The target is a CdiI immunity protein domain-containing protein from Methylobacterium.

Target sequence: MKPSPEFEKFGIRFIQDLDTVASNDEEIYNFVLKHFLGEERVRLRDFIDHALREASDSELLQLWGSVDADIYFPTAADLRAMLTGARDRL

Starting nanobody, numbered sequentially along the chain: QVQLVETGGGLVQAGGSLRLSCATSGFSFILSTNGWYRQAPGKERELVASITSGGITNYADSVKGRFTISRDNAKNTISLEMNSLKPDDTAVYYCNIEFNTKNGRENWGQGTQVTVSS

Computed backbone of the complex, before any changes:
């Protein structure tokens, strides 16, 4: 599964020092999602929903590994939890 | 500003139970892995149990089936339920939070003593 342009832009928001600009989960989501407005927001939500429905665990981890994010997820379950939280706020 | 405060330690007879709690603040659960470690005198600190942001647990072989890690995001607590305690479980128990980045920031509590008598 190839990342959409919106998903690549989303991944870049996951910077090394994210824990210094956010003190809880809601502040994390606010930071990583704040620049997705209008049709970009819809396209990001739709891509994440598609990935959650269609990707196997290994495909999802490869998808995340293909974007330029500094945050890793130890398991696919962790990544699915983050993506679900992001999708639900879009 | 990350804070971790352990409670629930004490003296208990072999075969008994304890529940440790770690009050947490100032961090994100979704991007962190949480754990309980212990250190006995003269030994290295060792992982006892961990729970990832997605709820995946891992246990040291010596505690499997006896200990249960859990997390309550609404209460900002990480708990360790310890059953069938043995003298070999005697140690200082530490709560730990690691942010999931390449440089792995870790935060530790001050520890709580657990002593299991025979």
């Amino acid at each position: 599964m190839k990342p959409s342009p919106e998903f690549e832009k989303f991944g870049i928001r996951f910077i090394q020092d994210l824990d210094t600009v956010a003190s809880n989960d809601e502040e994390i989501y606010n930071f990583v999602l704040k620049h997705f407005l209008g049709e970009e927001r819809v396209r990001l939500r739709d891509f994440i929903d598609h990935a959650l429905r269609e990707a196997s665990d290994s495909e999802l981890l490869q998808l995340w590994g293909s974007v330029d994010a500094d945050i890793y997820f130890p398991t696919a379950a962790d990544l699915r939890a983050m993506l679900t939280g992001a999708r639900d706020r879009l | 500003q990350v804070q971790l405060v352990e409670t629930g330690g004490g003296l208990v007879q072999a075969g008994g139970s304890l529940r440790l709690s770690c009050a947490t603040s100032g961090f994100s659960f979704i991007l962190s892995t949480n754990g309980w470690y212990r250190q006995a005198p003269g030994k290295e600190r060792e992982l006892v149990a961990s729970i990832t942001s997605g709820g995946i647990t891992n246990y040291a072989d010596s505690v499997k089936g006896r200990f249960t890690i859990s997390r309550d995001n609404a209460k900002n607590t990480i708990s360790l339920e310890m059953n069938s305690l043995k003298p070999d479980d005697t140690a200082v128990y530490y709560c730990n939070i690691e942010f999931n980045t390449k440089n792995g920031r870790e935060n530790w509590g001050q520890g709580t003593q657990v002593t299991v008598s025979s």

All structures and outcomes here are computed, so every shift in binding is a prediction rather than a measurement.

## Step 1: S53A

S53A leaves predicted binding about the same. In the nanobody's CDR2, S53 hydrogen-bonds to target D78 through its backbone and its hydroxyl. Alanine keeps only the backbone bond, which suggests that the hydroxyl contributes little. The starting design remains the parent.

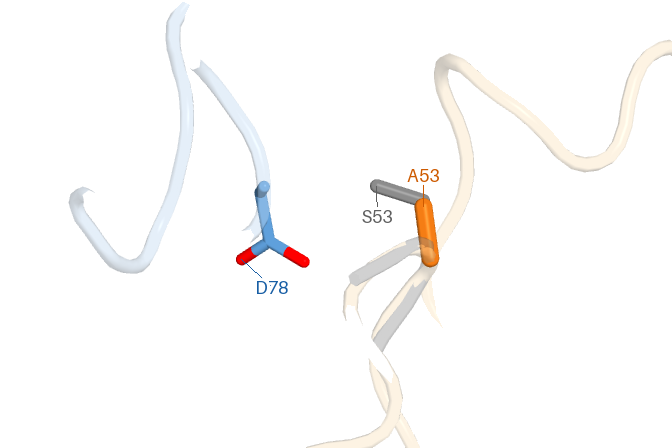
S53A beside target D78, with the old side chain in gray, the new one in orange and target residues in blue. Each close-up shows one of several predicted models, with close polar atoms joined by dashes; the text goes by what most predictions agree on, which may be fewer bonds.

## Step 2: K102R

With K102R, predicted binding is essentially unchanged. K102 in CDR3 only grazes target Q16, D70 and Y72, and arginine grazes Q16 and D70. Neither positive side chain forms a salt bridge with the nearby aspartate, so the swap probably has little to act on. The parent keeps lysine.

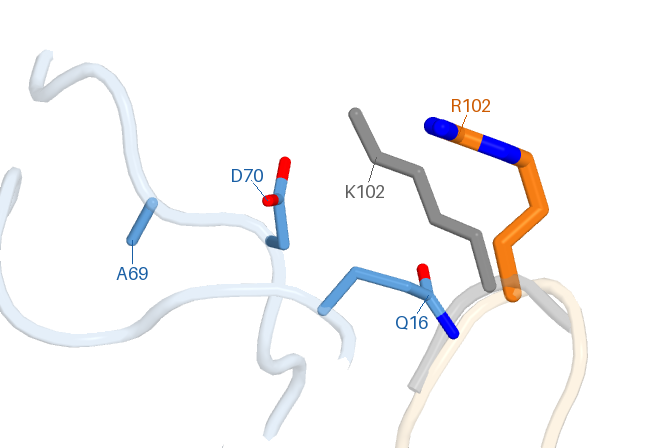
K102R with target Q16, A69 and D70.

## Step 3: N103D

N103D is predicted to make little difference to binding. N103 in CDR3 rests against target Q16, and aspartate hydrogen-bonds to it instead. Meanwhile, nanobody T101 loses its bond and contact with Q16, and nanobody I56 leaves target T75. The glutamine seems simply to trade partners, and the change is not kept.

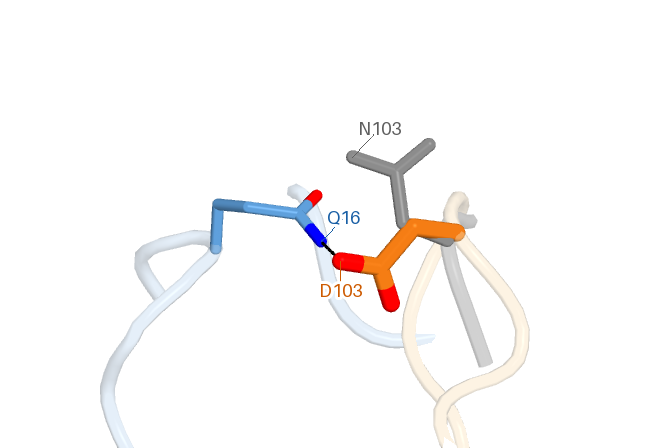
N103D with target Q16.

## Step 4: S28R+G54L

S28R+G54L is predicted to weaken binding greatly. In the parent, S28 in CDR1 lies against target N24 and I28 and hydrogen-bonds to D25, while the backbone of G54 in CDR2 bonds to target D78. The variant cannot be placed reliably on the target, so its contacts are unknown. Each change puts a large side chain where a small residue sits close to the target. Crowding is plausible, but either or both could be responsible, and both are dropped.

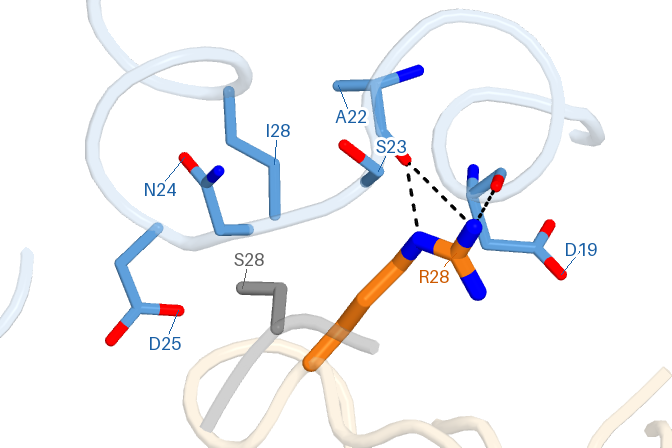
S28R with target D19, A22, S23, N24, D25 and I28.

## Step 5: K102H

Predicted binding holds steady with K102H. Histidine skims target D70 and Y72, much as lysine does, but no longer reaches Q16. Neighboring nanobody N103 also loses its contact with Q16. This side chain of CDR3 again looks peripheral, and the parent stands.

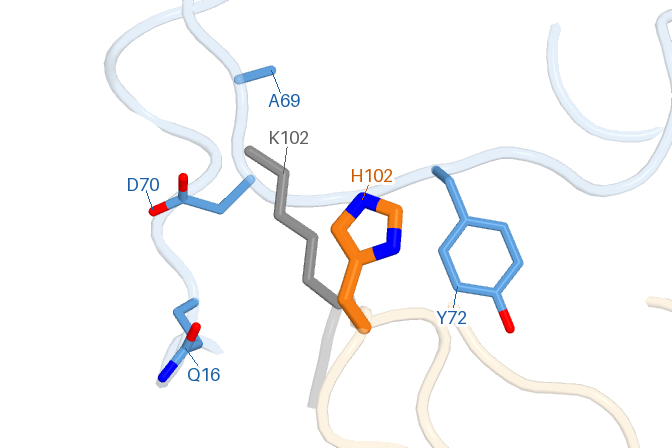
K102H with target Q16, A69, D70 and Y72.

## Step 6: I56T

I56T has no appreciable effect on predicted binding. I56 in CDR2 covers target T75 and A77. The smaller, more polar threonine reaches only T75, while nanobody T52 picks up target P74. Either the new contact offsets the loss or this edge needs little hydrophobic cover. Isoleucine stays.

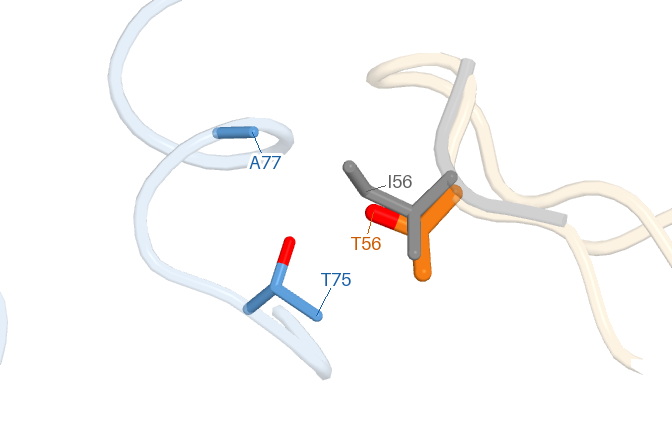
I56T with target T75 and A77.

## Step 7: F99P

F99P is predicted to weaken binding sharply. The ring of F99 in CDR3 fits against target L18, D19 and I71, whereas proline reaches only D19. Nanobody T101 also loses its hold on target Q16, and nanobody S53 loses its backbone bond to D78.

The likely cost is uncovering the hydrophobic L18 and I71. Proline's constrained backbone may also distort the loop. The parent retains phenylalanine.

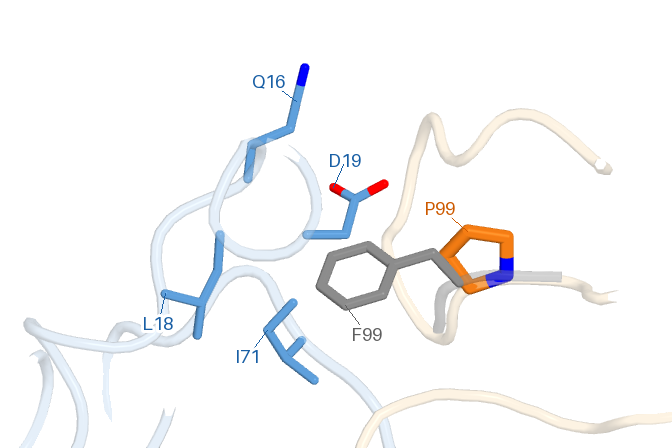
F99P with target Q16, L18, D19 and I71.

## Step 8: L31F

Binding is predicted to weaken with L31F. L31 in CDR1 sits among the target's hydrophobic L18, I28 and F73. Phenylalanine keeps I28 and F73, adds F14 and I71, and gives up L18. Nanobody I30 trades target A81 for Y29, and nanobody I56 loses T75.

The ring suits this patch chemically, but its size may push neighboring residues out of position. Reaching more of the target does not ensure a better fit, and leucine stays.

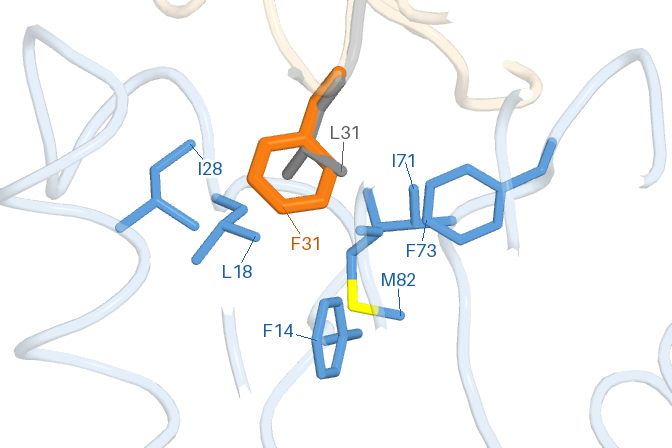
L31F with target F14, L18, I28, I71, F73 and M82.

## Step 9: F29P+T101S

F29P+T101S is predicted to strengthen binding. In CDR1, F29 contributes a backbone hydrogen bond to target D25. Proline, which has no backbone NH, only brushes that residue. In CDR3, serine keeps threonine's bond and contact with target Q16, adds a bond to the Q16 backbone, and loses I71.

Elsewhere, nanobody S28 switches its hydrogen bond from target D25 to the N24 backbone, and T52 gains target P74. Nanobody L31 and N103 lose target L18 and Q16, respectively. Proline may steady CDR1, and serine may fit Q16 more closely, but their effects cannot be separated. The pair becomes the new parent.

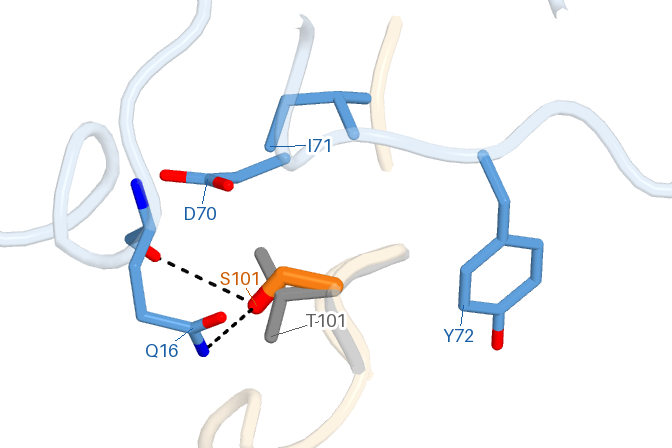
T101S with target Q16, D70, I71 and Y72.

## Step 10: K102R

On the new parent, K102R produces no real shift in predicted binding. Arginine, like lysine, makes only glancing contact with target Q16, D70 and Y72. Nanobody L31 gains target I71 without evident benefit. Even beside S101, arginine finds no firm partner, and it is not adopted.

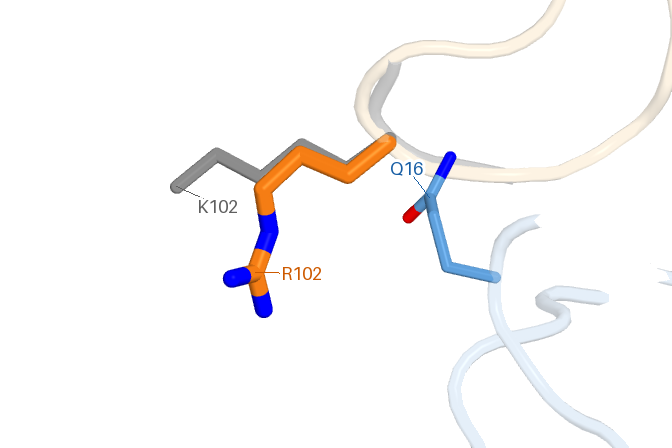
K102R with target Q16.

## Step 11: R105K

R105K leaves predicted binding roughly level. R105 in CDR3 forms salt bridges with target D17 and D19 and lies along D19. Lysine keeps only the bridge to D19. Elsewhere, nanobody L31 gains target I71, K102 bonds backbone to backbone with target D70, and N103 regains target Q16.

Either positive residue appears to suit this acidic loop, though those gains may mask a loss. Arginine remains in the parent.

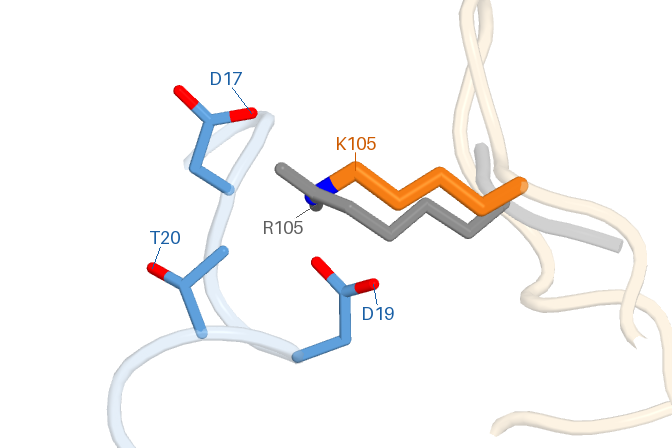
R105K with target D17, D19 and T20.

## Step 12: G26I

A large weakening of binding is predicted for G26I. G26 in CDR1 lies just within reach of target S23, and isoleucine presses against it. Nanobody S28 loses target I28, and its hydrogen bond returns from the N24 backbone to D25. Nanobody T52 loses target P74, while L31 gains target L18 and N100 gains P74.

Glycine allows backbone angles and close approaches that a branched residue cannot, so isoleucine may reseat the loop less favorably. The change is discarded.

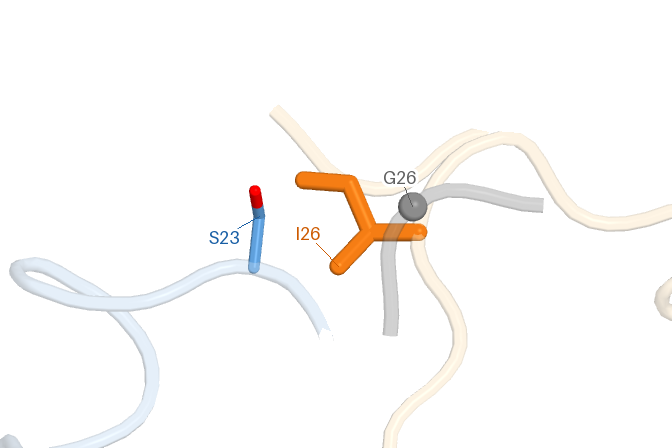
G26I with target S23.

## Step 13: K102N

K102N is about neutral for predicted binding. In place of lysine's light contacts, asparagine makes a backbone-to-backbone hydrogen bond with target D70. Nanobody N103 gains a bond and contact with target Q16, while S101 gives up its bond to that side chain. Nanobody L31 gains target I71. The positive charge at 102 seems dispensable, but removing it offers no advantage, so the parent is unchanged.

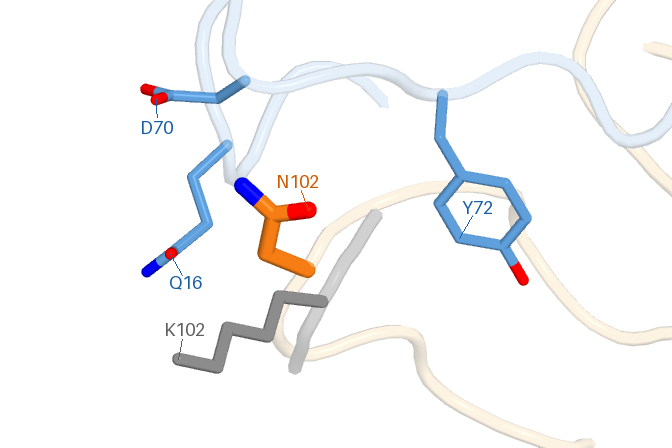
K102N with target Q16, D70 and Y72.

## Step 14: F27Y

The prediction for F27Y is stronger binding. Phenylalanine and tyrosine at this CDR1 position make the same backbone-to-backbone hydrogen bond with target S23, and no other contact changes. The contacts therefore do not explain the gain, though the added hydroxyl might suit a partly exposed position. Y27 joins P29 and S101 in the parent.

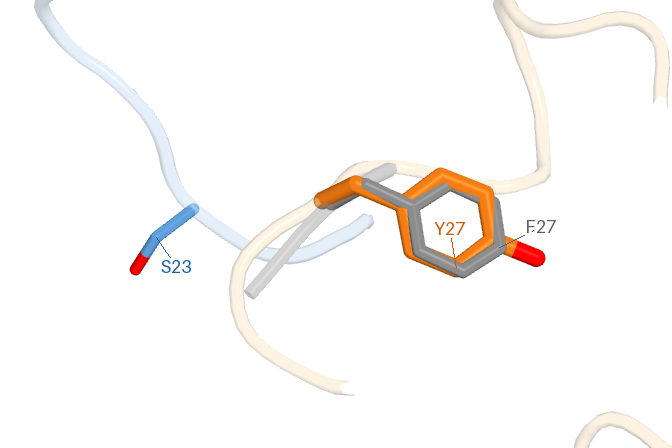
F27Y with target S23.

## Step 15: Y27L+S53H

Together, Y27L+S53H are predicted to weaken binding substantially. L27 keeps the backbone bond to target S23 and adds contact with D19. H53 loses serine's hydrogen bonds to target D78 and only brushes D78 and A81. Nanobody S28 switches from the target N24 backbone to D25, L31 loses target F14, and I56 loses target A77.

Losing the aromatic ring could unsettle CDR1, and losing the backbone bond to D78 could loosen CDR2. Neither change is isolated here, and neither is carried forward.

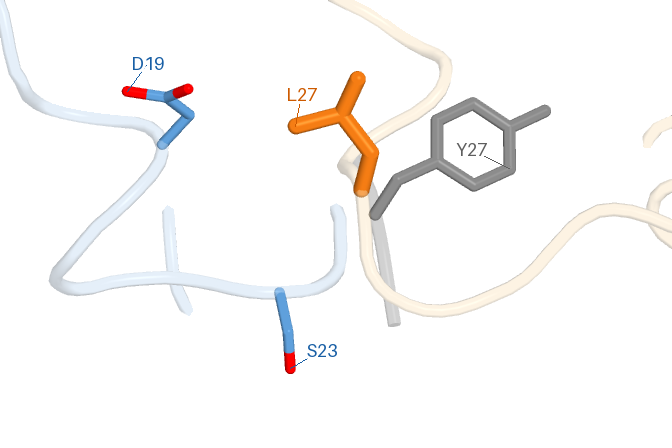
Y27L with target D19 and S23.

## Step 16: G26L

G26L, too, is predicted to weaken binding by a wide margin. Leucine lies against target D19 and S23, where glycine hardly makes contact. Nanobody S28 loses its packing with target N24 and I28 and again bonds to D25 instead of the N24 backbone. Nanobody I30 gains target Y29 and L31 gains L18, evidently without compensating.

Isoleucine and leucine disturb S28 similarly, which suggests that bulk at 26, or the loss of glycine's flexibility, displaces CDR1. Glycine stays.

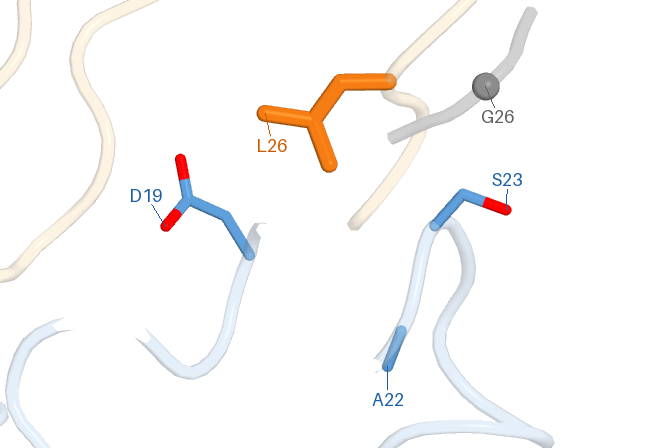
G26L with target D19, A22 and S23.

## Step 17: G54A

G54A is predicted to strengthen binding. Alanine preserves glycine's backbone bond to target D78 and sets its methyl group against A77 and D78. In CDR3, E98 gains a hydrogen bond to target Y72, and K102 gains a backbone bond and contact with target D70. Nanobody S101 loses its bond to the Q16 backbone.

The methyl probably fills a small gap against the target helix, although the CDR3 adjustments may contribute. Leucine at 54 was tried only alongside S28R, so the size limit is uncertain. A54 enters the parent.

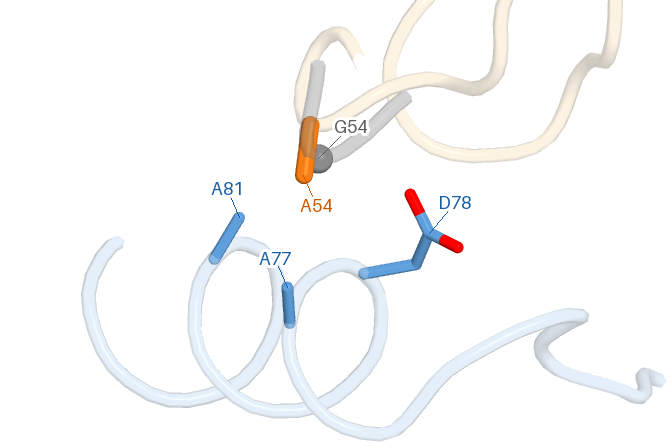
G54A with target A77, D78 and A81.

## Step 18: N103T

Predicted binding scarcely moves with N103T. In this parent, N103 rests against target Q16 and bonds to it through the nanobody backbone. Threonine keeps the contact and bonds through its side chain. Small polar residues seem interchangeable here, and asparagine is retained.

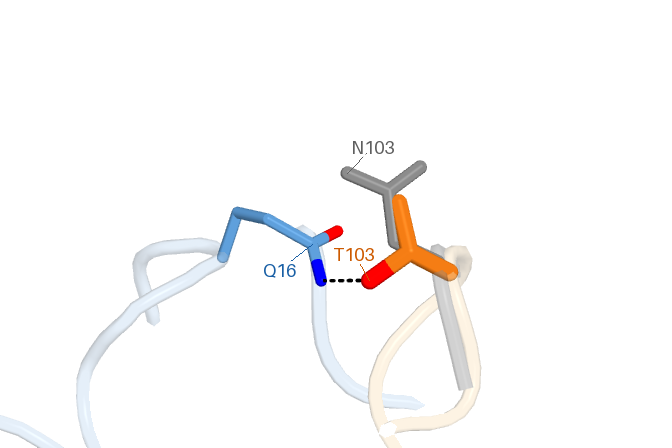
N103T with target Q16.

## Step 19: S53Y

S53Y yields about the same predicted binding as the parent. Tyrosine keeps the backbone bond to target D78, loses serine's side-chain bond and leans on A81. In CDR3, S101 regains the target Q16 backbone, while E98 loses target Y72 and K102 loses its hold on D70.

Since alanine and tyrosine are both tolerated, size alone is unlikely to explain the result with H53 in step 15. The tolerated variants share the backbone bond to D78. Serine stays.

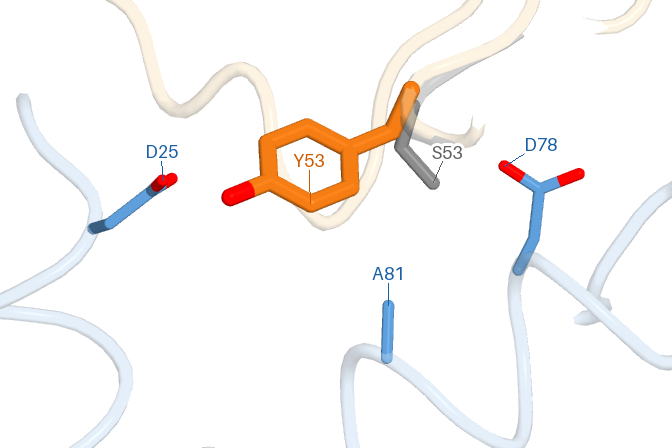
S53Y with target D25, D78 and A81.

## The resulting design

The best design is the parent from step 17, carrying F27Y+F29P+G54A+T101S. It is predicted to bind much more strongly than the starting nanobody, with a confidently modelled interface.

Final sequence: QVQLVETGGGLVQAGGSLRLSCATSGYSPILSTNGWYRQAPGKERELVASITSAGITNYADSVKGRFTISRDNAKNTISLEMNSLKPDDTAVYYCNIEFNSKNGRENWGQGTQVTVSS

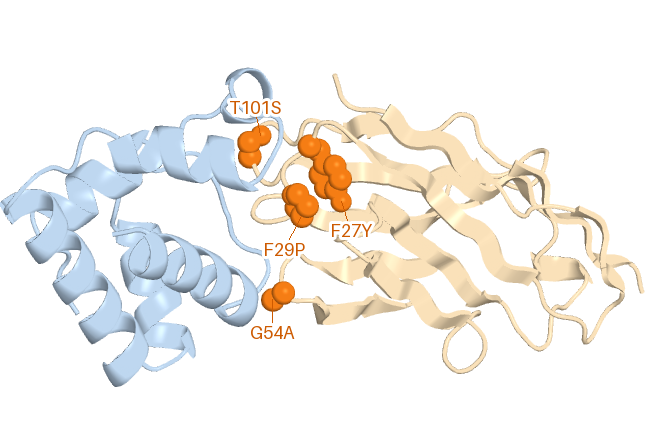
The final complex, with the target in pale blue, the nanobody in pale orange and side chains that differ from the start as orange spheres.

## What the target wants

The predictions favor well-fitted hydrophobic side chains at the center. Nanobody F99 covers target L18 and I71, and L31 meets target F14, I28, I71 and F73. Nanobody I30, never varied, lies against target D25, A81 and M82.

Along target S23 to D25, they favor glycine at nanobody 26 and tyrosine at 27, with S28 bonding to the N24 backbone. P29 is supported only in combination with S101. At target D78, they favor keeping the backbone bonds from nanobody 53 and 54, with alanine at 54 and latitude in the side chain at 53.

In CDR3, small polar residues at 101 and 103 suit target Q16, and the backbone of N100 pairs with target Y72. Arginine or lysine at 105 complements the acidic loop holding target D17 and D19. Nanobody positions 56, 102 and 103 tolerate the substitutions tried but gain nothing from them.

The predictions disfavor bulky aliphatic residues at 26, phenylalanine at 31 and proline at 99, as well as the pairs S28R+G54L and Y27L+S53H. Overall, they favor modest changes that preserve the hydrophobic center and the way the loops sit on the target.